Interviewer: The target is the cupin domain-containing protein from Psychrobacillus, possibly one domain of it. Its sequence is: MEYELLSPSSGKQMSFFKMIVSPGDGTEDPLMFHGGEECGFMLVGSLRLEIEGEVYFIDEGDSIYFDSSLPHRFTNDGDTNAVAVWTMTHSF
The starting antibody Fv, with VH and VL each numbered sequentially from its first residue, is: VH: QVQLVQSGAEVKKPGSSVKVSCKASGYTSTSSVSNWVRQAPGQGLEWMGEINSQIGVVYYNEKFKAKATITADKSTSTAYMELSSLRSEDTAVYYCARGPKGNPSILEYWGQGTTVTVSS VL: DIQMTQSPSSLSASVGDRVTITCRASQDINKFLNWYQQKPGKAPKLLIYYATRLNSGVPSRFSGSGSGTDFTFTISSLQPEDIATYFCQQGEYLPYTFGGGTKVEIK

Predicted structure:
């Protein structure tokens, strides 16, 4: 996975970044859970997102919001790069 | 397995600066986020800030923003904290800490601490 | 910033006693509350994370409970090696904040 910080390098509460997820890549193990909340917007491709056992697919042009305290992970199950912009109110 | 090894104790004069290092060994089992925590003599713990070396963002506790500069060298798995314009009240033990992968706020791994003493 | 009010600031108890320490957060922090033990001259050691989960290798006499704003740390049967200062820490919001600490001594 590759990250590009879009917000200032010295932040207060939020980060905003672009992420590029190669085919088969993601945040698989272990499941993430931490304080804060997250929003994402898909620019290119798709991601499979698991939140508290429920599976969501977000495609190009889709947005997602969730409480980061819920166990979560995402993967690119496709065969091309997935590109998204993401914001979080907590470190990860 | 996972170790955080900090640079040695420093004795400094008022007005000078100090740079504390924290080298991580034991790959990929910890978060990319390095935290800095200070403890003045006989006092409690204060979180100073953190750096996420994966995305390049630094967060400071506003109390220490003018005092501390936090950086990292990803190639050597080393985090740094530089303290500027040292005063006697900056005398403390400075710890680095990391959380497990995926859960950076859980400070599971701690360095041994670096004592910085500021005296004339 | 989230203020963590930890009480008591110190206590003295006998070997075998049940010891209880509390932390109150100034706002809801879910279960992002950790407990640490610190002995003189040593770095803090994580005992409990996510309010209730025992860290690997930590004796079962240590436990934690609570969510939201009110949290409790318990030593079911105090042992001589438990002489230390104990800290809570919230991990929900930056800046992370610690309670003021509880110094535990044996009578």
């Amino acid at each position: 996975m590759e990250y590009e910080l879009l917000s200032p390098s010295s932040g207060k509460q939020m980060s905003f970044f672009k992420m590029i997820v190669s085919p088969g890549d993601g945040t698989e193990d272990p499941l993430m859970f931490h304080g804060g909340e997250e929003c994402g917007f898909m620019l290119v491709g798709s991601l499979r997102l698991e939140i508290e056992g429920e599976v969501y697919f977000i495609d190009e042009g889709d947005s997602i919001y969730f409480d980061s305290s819920l166990p979560h992970r995402f993967t690119n199950d496709g065969d091309t790069n997935a590109v998204a912009v993401w914001t979080m109110t907590h470190s990860f | 397995q996972v170790q955080l090894v900090q640079s040695g104790a420093e004795v400094k004069k008022p007005g000078s600066s100090v740079k504390v290092s924290c080298k991580a060994s034991g790959y990929t089992s910890t978060s990319s986020v390095s935290n800095w925590v200070r403890q003045a003599p006989g006092q409690g713990l204060e979180w100073m800030g953190e750096i996420n070396s994966q995305i390049g963002v630094v967060y400071y506790n506003e109390k220490f923003k003018a005092k501390a500069t936090i950086t990292a060298d990803k190639s050597t798995s080393t985090a740094y904290m530089e303290l500027s314009s040292l005063r006697s009240e900056d005398t403390a033990v400075y710890y680095c800490a990391r959380g497990p992968k995926g859960n950076p706020s859980i400070l599971e791994y701690w360095g041994q601490g670096t004592t910085v003493t500021v005296s004339s | 910033d989230i203020q963590m009010t930890q009480s008591p600031s110190s206590l003295s108890a006998s070997v075998g006693d049940r010891v209880t320490i509390t932390c109150r957060a100034s706002q809801d922090i879910n279960k992002f509350l950790n407990w640490y033990q610190q002995k003189p001259g040593k770095a803090p050691k994580l005992l409990i994370y996510y309010a209730t989960r025992l860290n690997s290798g930590v004796p079962s006499r240590f436990s934690g409970s609570g969510s939201g704003t009110d949290f409790t740390f318990t030593i079911s049967s105090l042992q001589p090696e438990d002489i230390a200062t104990y800290f809570c820490q919230q991990g929900e919001y930056l800046p992370y904040t610690f309670g003021g600490g509880t110094k535990v001594e044996i009578k």
Nothing here was measured in a laboratory: the structures and every effect on binding are a model's predictions. The first candidate carries E92→Q in CDR-L3 of VL. What does losing that negative charge do?

Designer: It is expected to be a stronger binder, by a plain margin, so it becomes the incumbent. The contacts don't show why. Both E92 and Q92 sit only loosely near the target's G35, G36 and H90. Glutamine keeps the polarity and nearly the size of glutamate but drops the charge, so the gain may come from removing that charge, though this is only an inference.

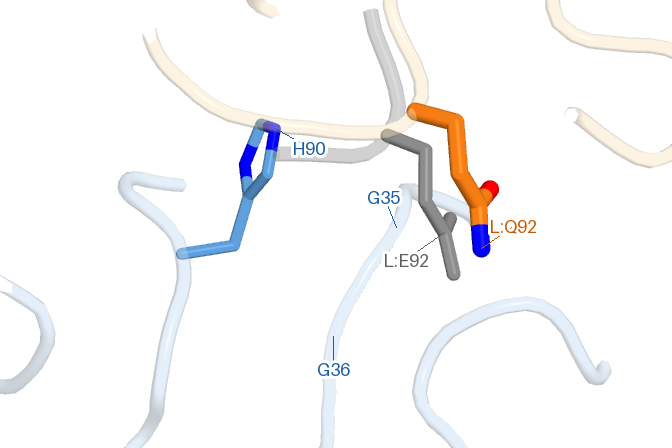
VL E92→Q beside the target's G35, G36 and H90, with the old side chain in gray, the new one in orange and the target in blue. In every panel, a dashed line is a polar contact in that particular model; the text follows the consensus of the predictions, so the two can differ.

Interviewer: Next, three substitutions at once: E50→P + N52→H in CDR-H2 of VH, and Y50→D in CDR-L2 of VL. How does the candidate fare?

Designer: It is predicted to weaken binding by a large margin, and the incumbent stays. In the incumbent, VH E50 hydrogen-bonds to the target's S91, the side chain of VH N52 hydrogen-bonds to the backbone of F92, and VL Y50 lies against F33. Afterwards P50 and H52 only rest on hydrophobic residues, F92 for both and L31 for H52 as well, while VL D50 reaches nothing. The whole antibody also settles differently on the target. Two polar links and an aromatic contact disappear together, which plausibly hurts, but this candidate can't divide the blame.

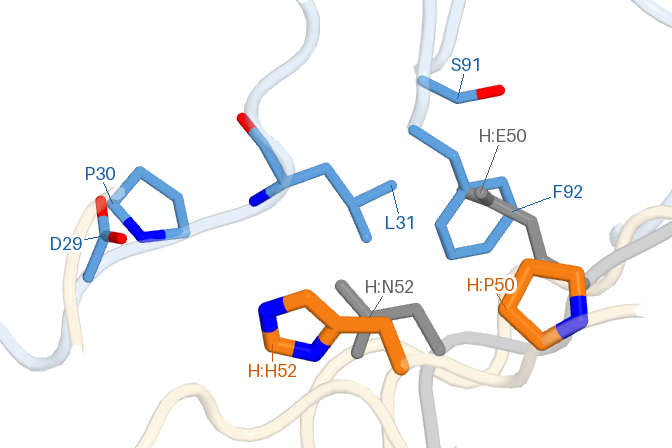
VH E50→P and N52→H near the target's D29, P30, L31, S91 and F92.

Interviewer: Now a single substitution in CDR-H2 of VH, V57→Y. Valine there touches the target's L5 and S15. Does a large aromatic ring do better?

Designer: No, a predicted loss, and the incumbent is kept. On paper Y57 makes more contacts: it still covers L5, adds S9 and S10, and hydrogen-bonds to the backbone of K12. Meanwhile the neighboring VH Y59 gives up its hydrogen bond to the backbone of S15. One possible reading is that the bulky ring disturbs its surroundings more than its new contacts repay.

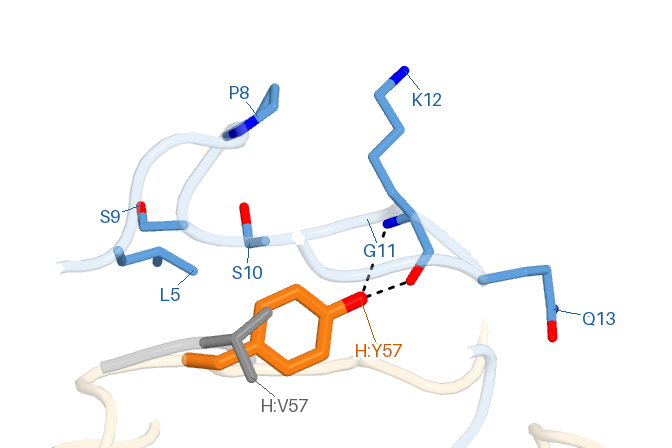
VH V57→Y among the target's L5, P8, S9, S10, G11, K12 and Q13.

Interviewer: Another triple: Q54→I in CDR-H2 of VH, with F32→L in CDR-L1 and Y50→D in CDR-L2 of VL. What is the result?

Designer: A large predicted loss, so nothing carries forward. In the incumbent, VH Q54 rests on the target's Y3, VL F32 covers F33, H34 and S69, and VL Y50 touches F33. The model can't place this candidate on the target reliably, so its new contacts can't be read. Two of the three substitutions remove aromatic rings facing F33, a plausible weakness, but the three were never separated here.

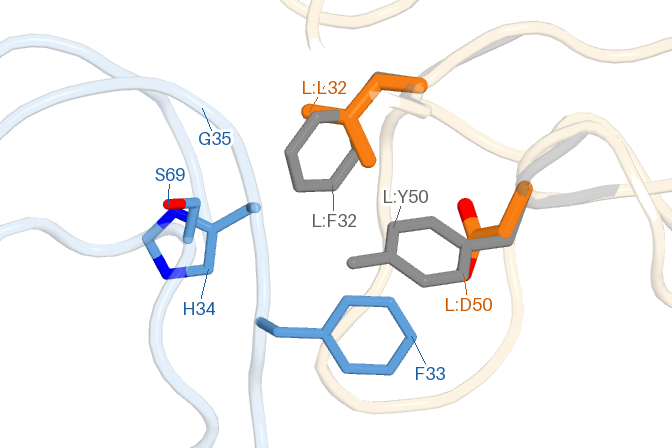
VL F32→L and Y50→D, laid onto the earlier design's position, near the target's F33, H34, G35 and S69.

Interviewer: N52→H in VH now returns alone. The asparagine's side chain hydrogen-bonds to the backbone of the target's F92. Can histidine stand in?

Designer: Not according to the model: the candidate is expected to be a weaker binder, and the incumbent holds. H52 loses that hydrogen bond and only grazes M88 and H90. The binding position moves as well. VH E50 lets go of S91, I55 leaves F92 and V57 leaves L5, while VL Y93 picks up S91 and F92 and VH Y59 moves onto H90. Histidine is larger than asparagine and may not fit the same space. So N52→H is harmful by itself, although its predicted loss is smaller than that of the earlier triple containing it.

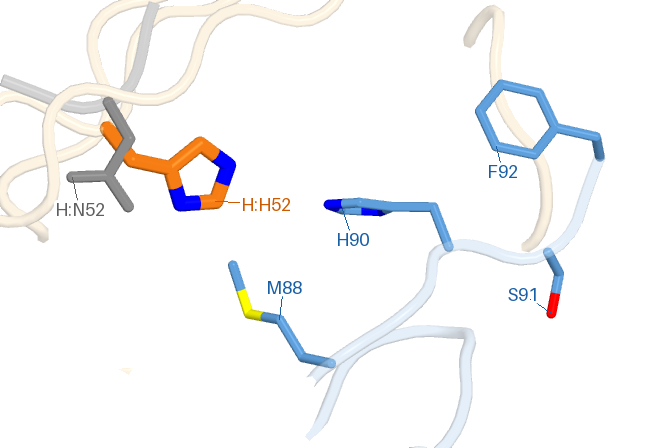
VH N52→H near the target's M88, H90, S91 and F92.

Interviewer: Still in CDR-H2 of VH, Y59→I. The tyrosine spreads over the target's G11, K12 and Q13 and hydrogen-bonds to the backbone of S15. What happens with a smaller, purely hydrophobic side chain?

Designer: Binding is predicted to weaken, and the incumbent remains. I59 keeps just a loose touch on G11 and K12, and the hydrogen bond is gone. VH P104 gains a contact with S91, which evidently doesn't compensate. Isoleucine has neither the ring nor the hydroxyl, so losing broad coverage is a reasonable explanation.

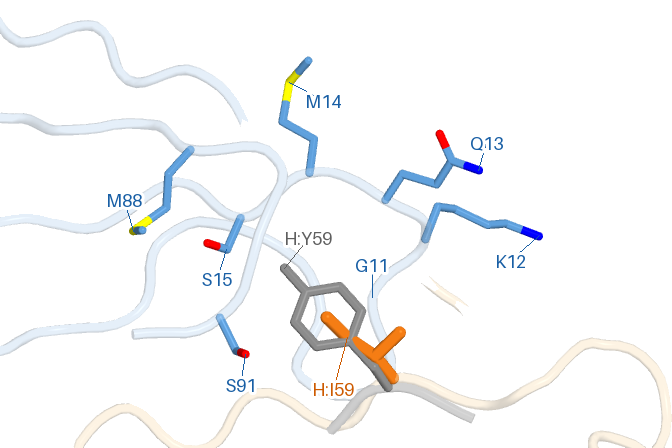
VH Y59→I by the target's G11, K12, Q13, M14, S15, M88 and S91.

Interviewer: Moving to CDR-H3 of VH: G102→F. The glycine has no side chain and sits close to the target's M32, F33 and H34. What does a phenylalanine add there?

Designer: A predicted gain, and this candidate becomes the incumbent. F102 lies against P30 and F33, and its backbone forms a hydrogen bond with the backbone of F33. Next to it, VH N103 trades its packing on F33 for packing on H34, and P104 reaches S91. The likely reason is simple: a hydrophobic ring now covers a hydrophobic patch that glycine left open.

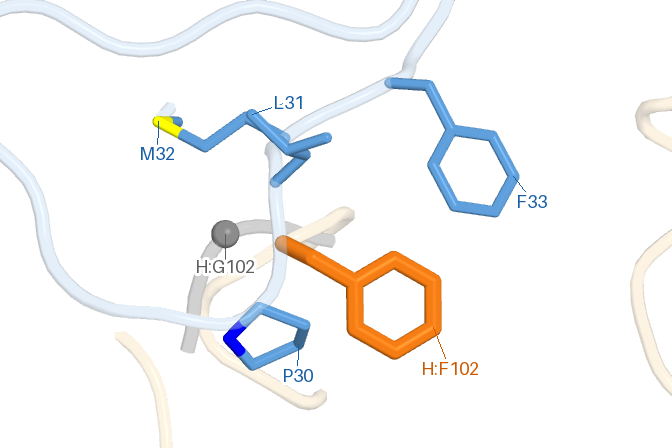
VH G102→F beside the target's P30, L31, M32 and F33.

Interviewer: Back to VH position 57, this time V57→K. Valine rests on the target's L5. Can a long, positively charged chain work?

Designer: The model expects a much weaker binder, and the incumbent stays. It finds no dependable placement for the candidate, so there are no new contacts to interpret. Lysine's charge is a poor match for a leucine, which is the most likely trouble.

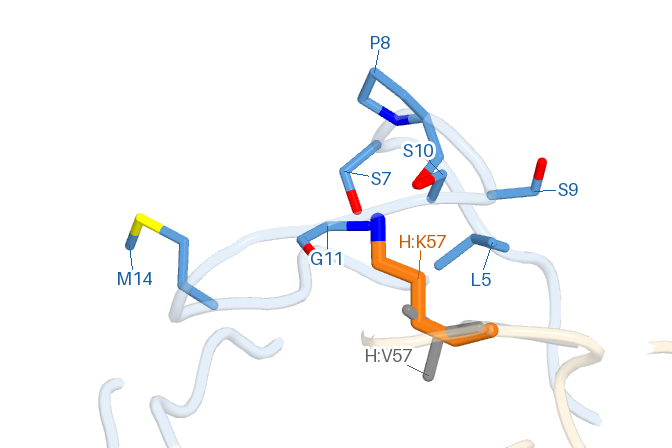
VH V57→K, laid onto the earlier design's position, near the target's L5, S7, P8, S9, S10, G11 and M14.

Interviewer: In CDR-L3 of VL, Y96→F removes only a hydroxyl. The tyrosine both packs against the target's H90 and hydrogen-bonds to it. How much does that bond matter?

Designer: Very little, it seems: predicted binding is about the same, so the incumbent is retained. F96 loses the hydrogen bond but still lies against H90, and VH I55 gains a contact with L5. The ring, which both versions share, may matter more than the hydroxyl.

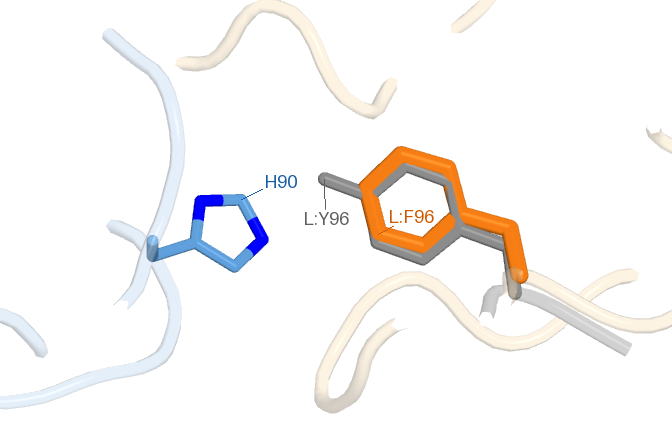
VL Y96→F facing the target's H90.

Interviewer: In CDR-L1 of VL, N30→L. Asparagine lies near the target's S69 without holding it firmly. Is a hydrophobic residue acceptable?

Designer: It is predicted to weaken binding, and the incumbent stands. L30 sits near S69 just as loosely as N30 did, so the listed contacts don't account for the loss. Leucine is nonpolar and serine polar, so a mismatch in polarity is a fair guess.

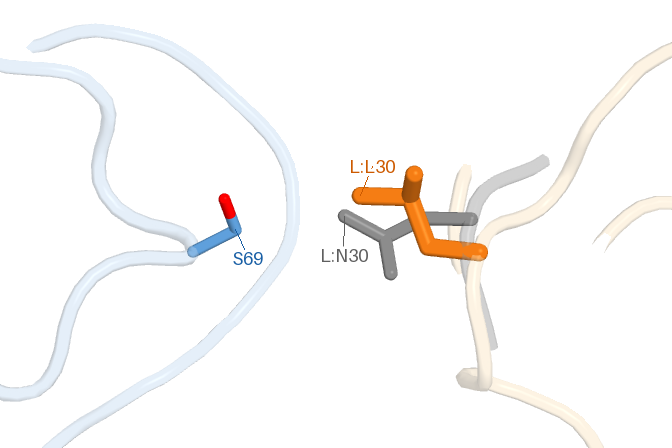
VL N30→L near the target's S69.

Interviewer: The same position again, with a charged residue: N30→E in VL. Does the acid help?

Designer: No real change is predicted, and the incumbent stays. E30 gains a hydrogen bond to the target's S69, but it also brings its negative charge close to D67, which is negative too. Those effects may offset each other. Compared with leucine, a polar side chain at least appears to be tolerated.

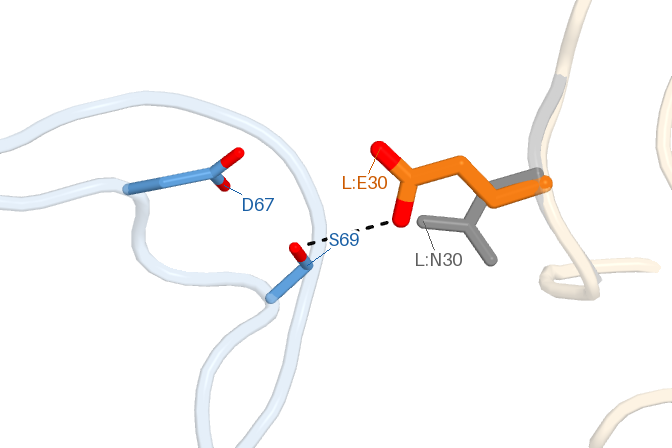
VL N30→E near the target's D67 and S69.

Interviewer: Three hydrophobic exchanges in CDR-H2 of VH come together: I55→V + V57→L + V58→I. Each swaps one aliphatic side chain for another. What does the model say?

Designer: This candidate is expected to be a stronger binder and replaces the incumbent. L57 now covers the target's S15 and F92 in addition to L5. V55 keeps Y3 and F92, exchanging F17 for L5. Residue 58 holds the same backbone-to-backbone hydrogen bonds with S9 and G11 as before. VH Y59 pays a price, losing its hydrogen bonds to the backbone of M14 and S15 and its packing on M14. Leucine's wider reach over hydrophobic residues may outweigh that, but the substitutions arrived together, so the credit is shared.

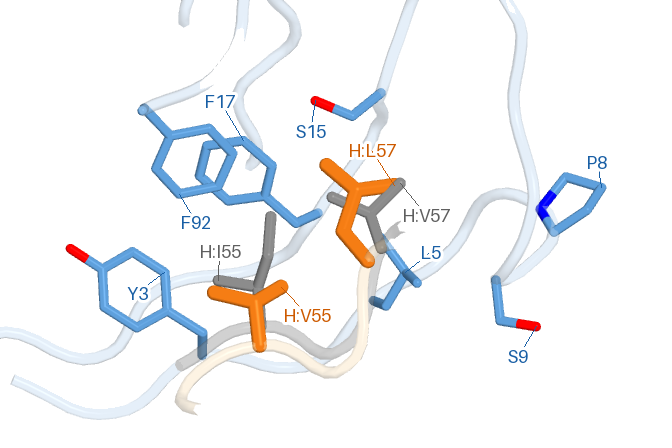
VH I55→V and V57→L among the target's Y3, L5, P8, S9, S15, F17 and F92.

Interviewer: Then V55→I puts isoleucine back in VH while leaving L57 and I58 in place. Does position 55 make the difference?

Designer: Apparently not: predicted binding is essentially level, and the incumbent is kept. I55 touches the target's Y3, L5 and F92 as V55 does, and adds F17. VL L94 also picks up H90. Both residues are hydrophobic and similar in size, which fits the flat result. It also suggests that the previous gain depends little on I55→V.

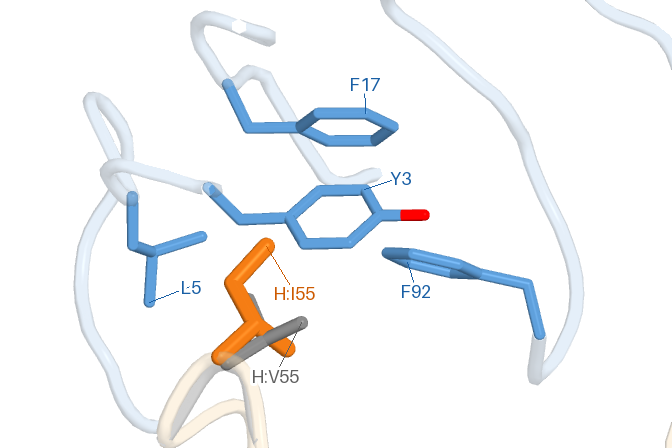
VH V55→I by the target's Y3, L5, F17 and F92.

Interviewer: In CDR-L3 of VL, L94→M. The backbone of L94 hydrogen-bonds to the target's Q13. Should a flexible side chain of similar size be harmless?

Designer: The model predicts a large loss, so the incumbent stays. M94 gives up Q13; its backbone bonds to the backbone of S91 instead, and its side chain lies on F92. Around it, VH Y59 loses Q13, and VH P104 loses both S91 and F92. Methionine may be displacing neighbors from ground they already cover well.

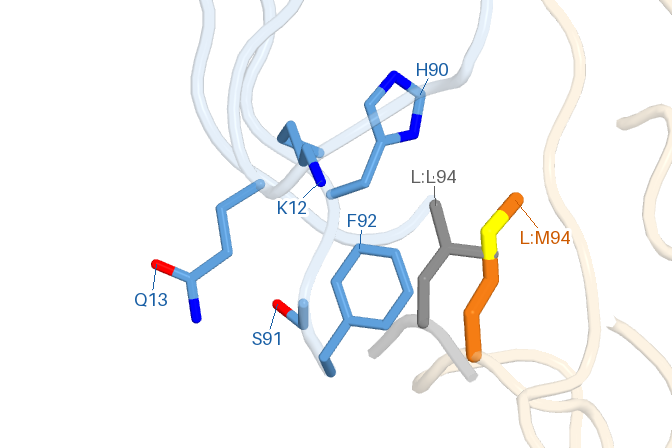
VL L94→M among the target's K12, Q13, H90, S91 and F92.

Interviewer: Y96→F in VL gets a second test, now on the newer incumbent, where Y96 packs on the target's H90 without a hydrogen bond. Any difference?

Designer: Again, predicted binding hardly moves, and the incumbent remains. F96 stays on H90 and adds S91. With the ring preserved, the hydroxyl looks dispensable in this background too.

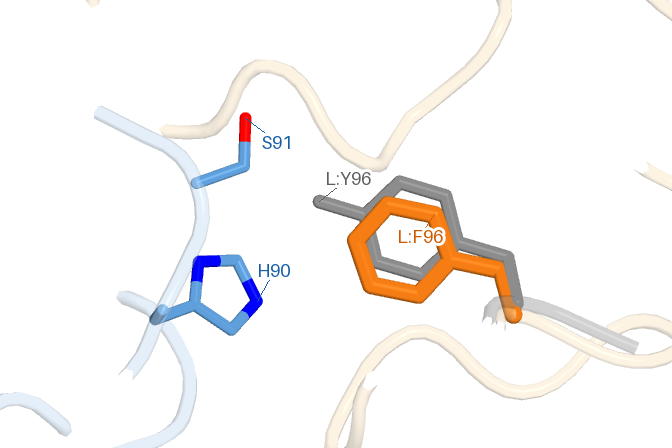
VL Y96→F near the target's H90 and S91.

Interviewer: What about a combination: V55→I in VH, with N55→Q in CDR-L2 and Y96→F in VL?

Designer: It comes out on a par with the incumbent, which is therefore kept. VH I55 holds the target's Y3 and F92 but not L5, VL F96 covers H90 and S91, and VL L94 gains H90. VL residue 55 has no lasting contact with the target as either asparagine or glutamine. These are conservative exchanges, so a neutral prediction is unsurprising.

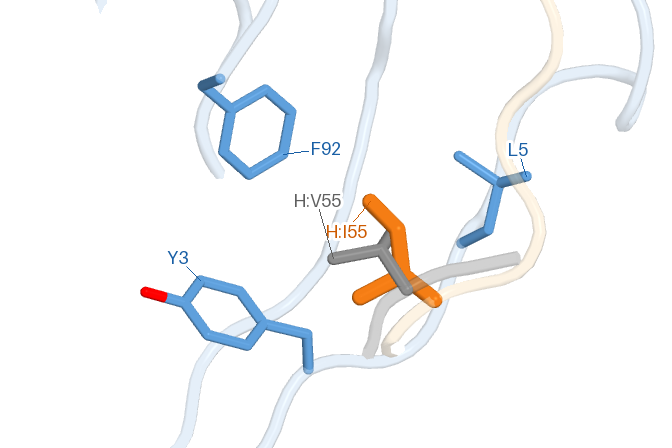
VH V55→I near the target's Y3, L5 and F92.

Interviewer: And Y59→R in VH? The tyrosine lies across the target's G11, K12 and Q13, while arginine offers length and a positive charge.

Designer: A predicted loss, and the incumbent stays. R59 does form hydrogen bonds to the backbone of K12 and Q13, and VL Y96 gains one to S91. But R59 packs only on Q13, giving up G11 and K12. Its positive charge near K12, also positive, may add to the cost.

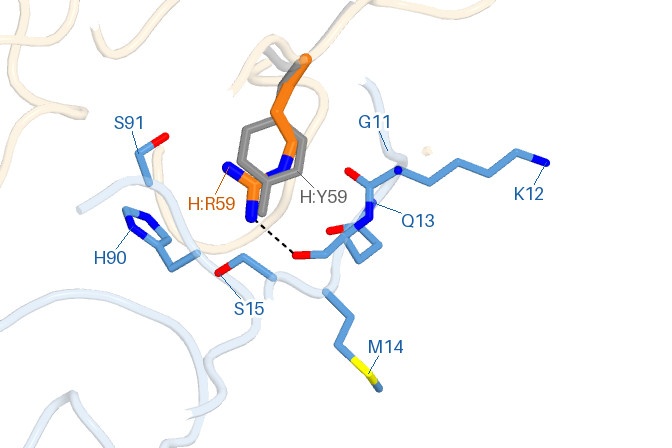
VH Y59→R near the target's G11, K12, Q13, M14, S15, H90 and S91.

Interviewer: Which design is the overall best, then?

Designer: The incumbent from the three-way CDR-H2 exchange. It carries I55→V + V57→L + V58→I + G102→F in VH and E92→Q in VL, and the model expects it to bind far more strongly than the start. Its sequence is: VH: QVQLVQSGAEVKKPGSSVKVSCKASGYTSTSSVSNWVRQAPGQGLEWMGEINSQVGLIYYNEKFKAKATITADKSTSTAYMELSSLRSEDTAVYYCARGPKFNPSILEYWGQGTTVTVSS VL: DIQMTQSPSSLSASVGDRVTITCRASQDINKFLNWYQQKPGKAPKLLIYYATRLNSGVPSRFSGSGSGTDFTFTISSLQPEDIATYFCQQGQYLPYTFGGGTKVEIK

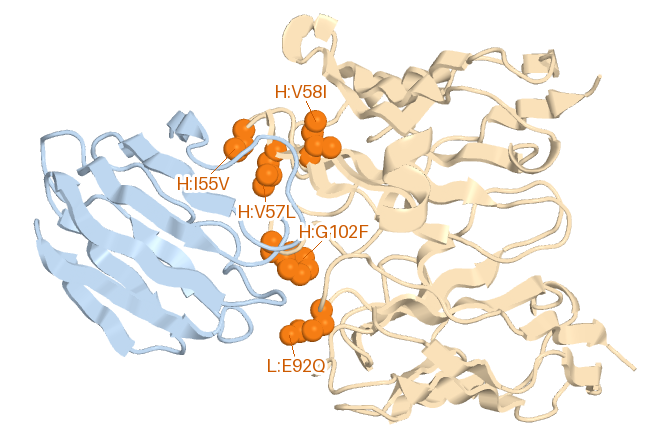
The whole final complex, with the target in pale blue, the antibody in pale orange and the side chains that differ from the start as orange spheres.

Interviewer: So what does this target want from a binder?

Designer: The predictions favor a hydrophobic center with polar anchors around it. In VH, position 57 favors a mid-sized aliphatic side chain over the target's L5: lysine and tyrosine both lose, while leucine belongs to a winning trio. Position 55 accepts valine or isoleucine against Y3 and F92. Position 59 favors tyrosine, since isoleucine and arginine both fall short. Position 102 favors phenylalanine over glycine, covering P30 and F33.

Among the anchors, VH N52 is best left alone, because its side chain holds the backbone of F92 and histidine fails there. VH E50, which bonds to S91, is probably worth keeping, though it changed only within a losing group. The same doubt covers VH Q54, VL F32 and VL Y50.

In VL, position 94 favors leucine over methionine. Position 96 needs a ring against H90, either tyrosine or phenylalanine as far as tested. Position 30 tolerates asparagine or glutamate but not leucine, and position 92 favors neutral glutamine over glutamate, for reasons the contacts leave open.

What to avoid, then, is a charge facing L5, the loss of the ring at VH 59, and any assumption that more contacts mean better binding: VH V57→Y gained several and was still predicted to be weaker.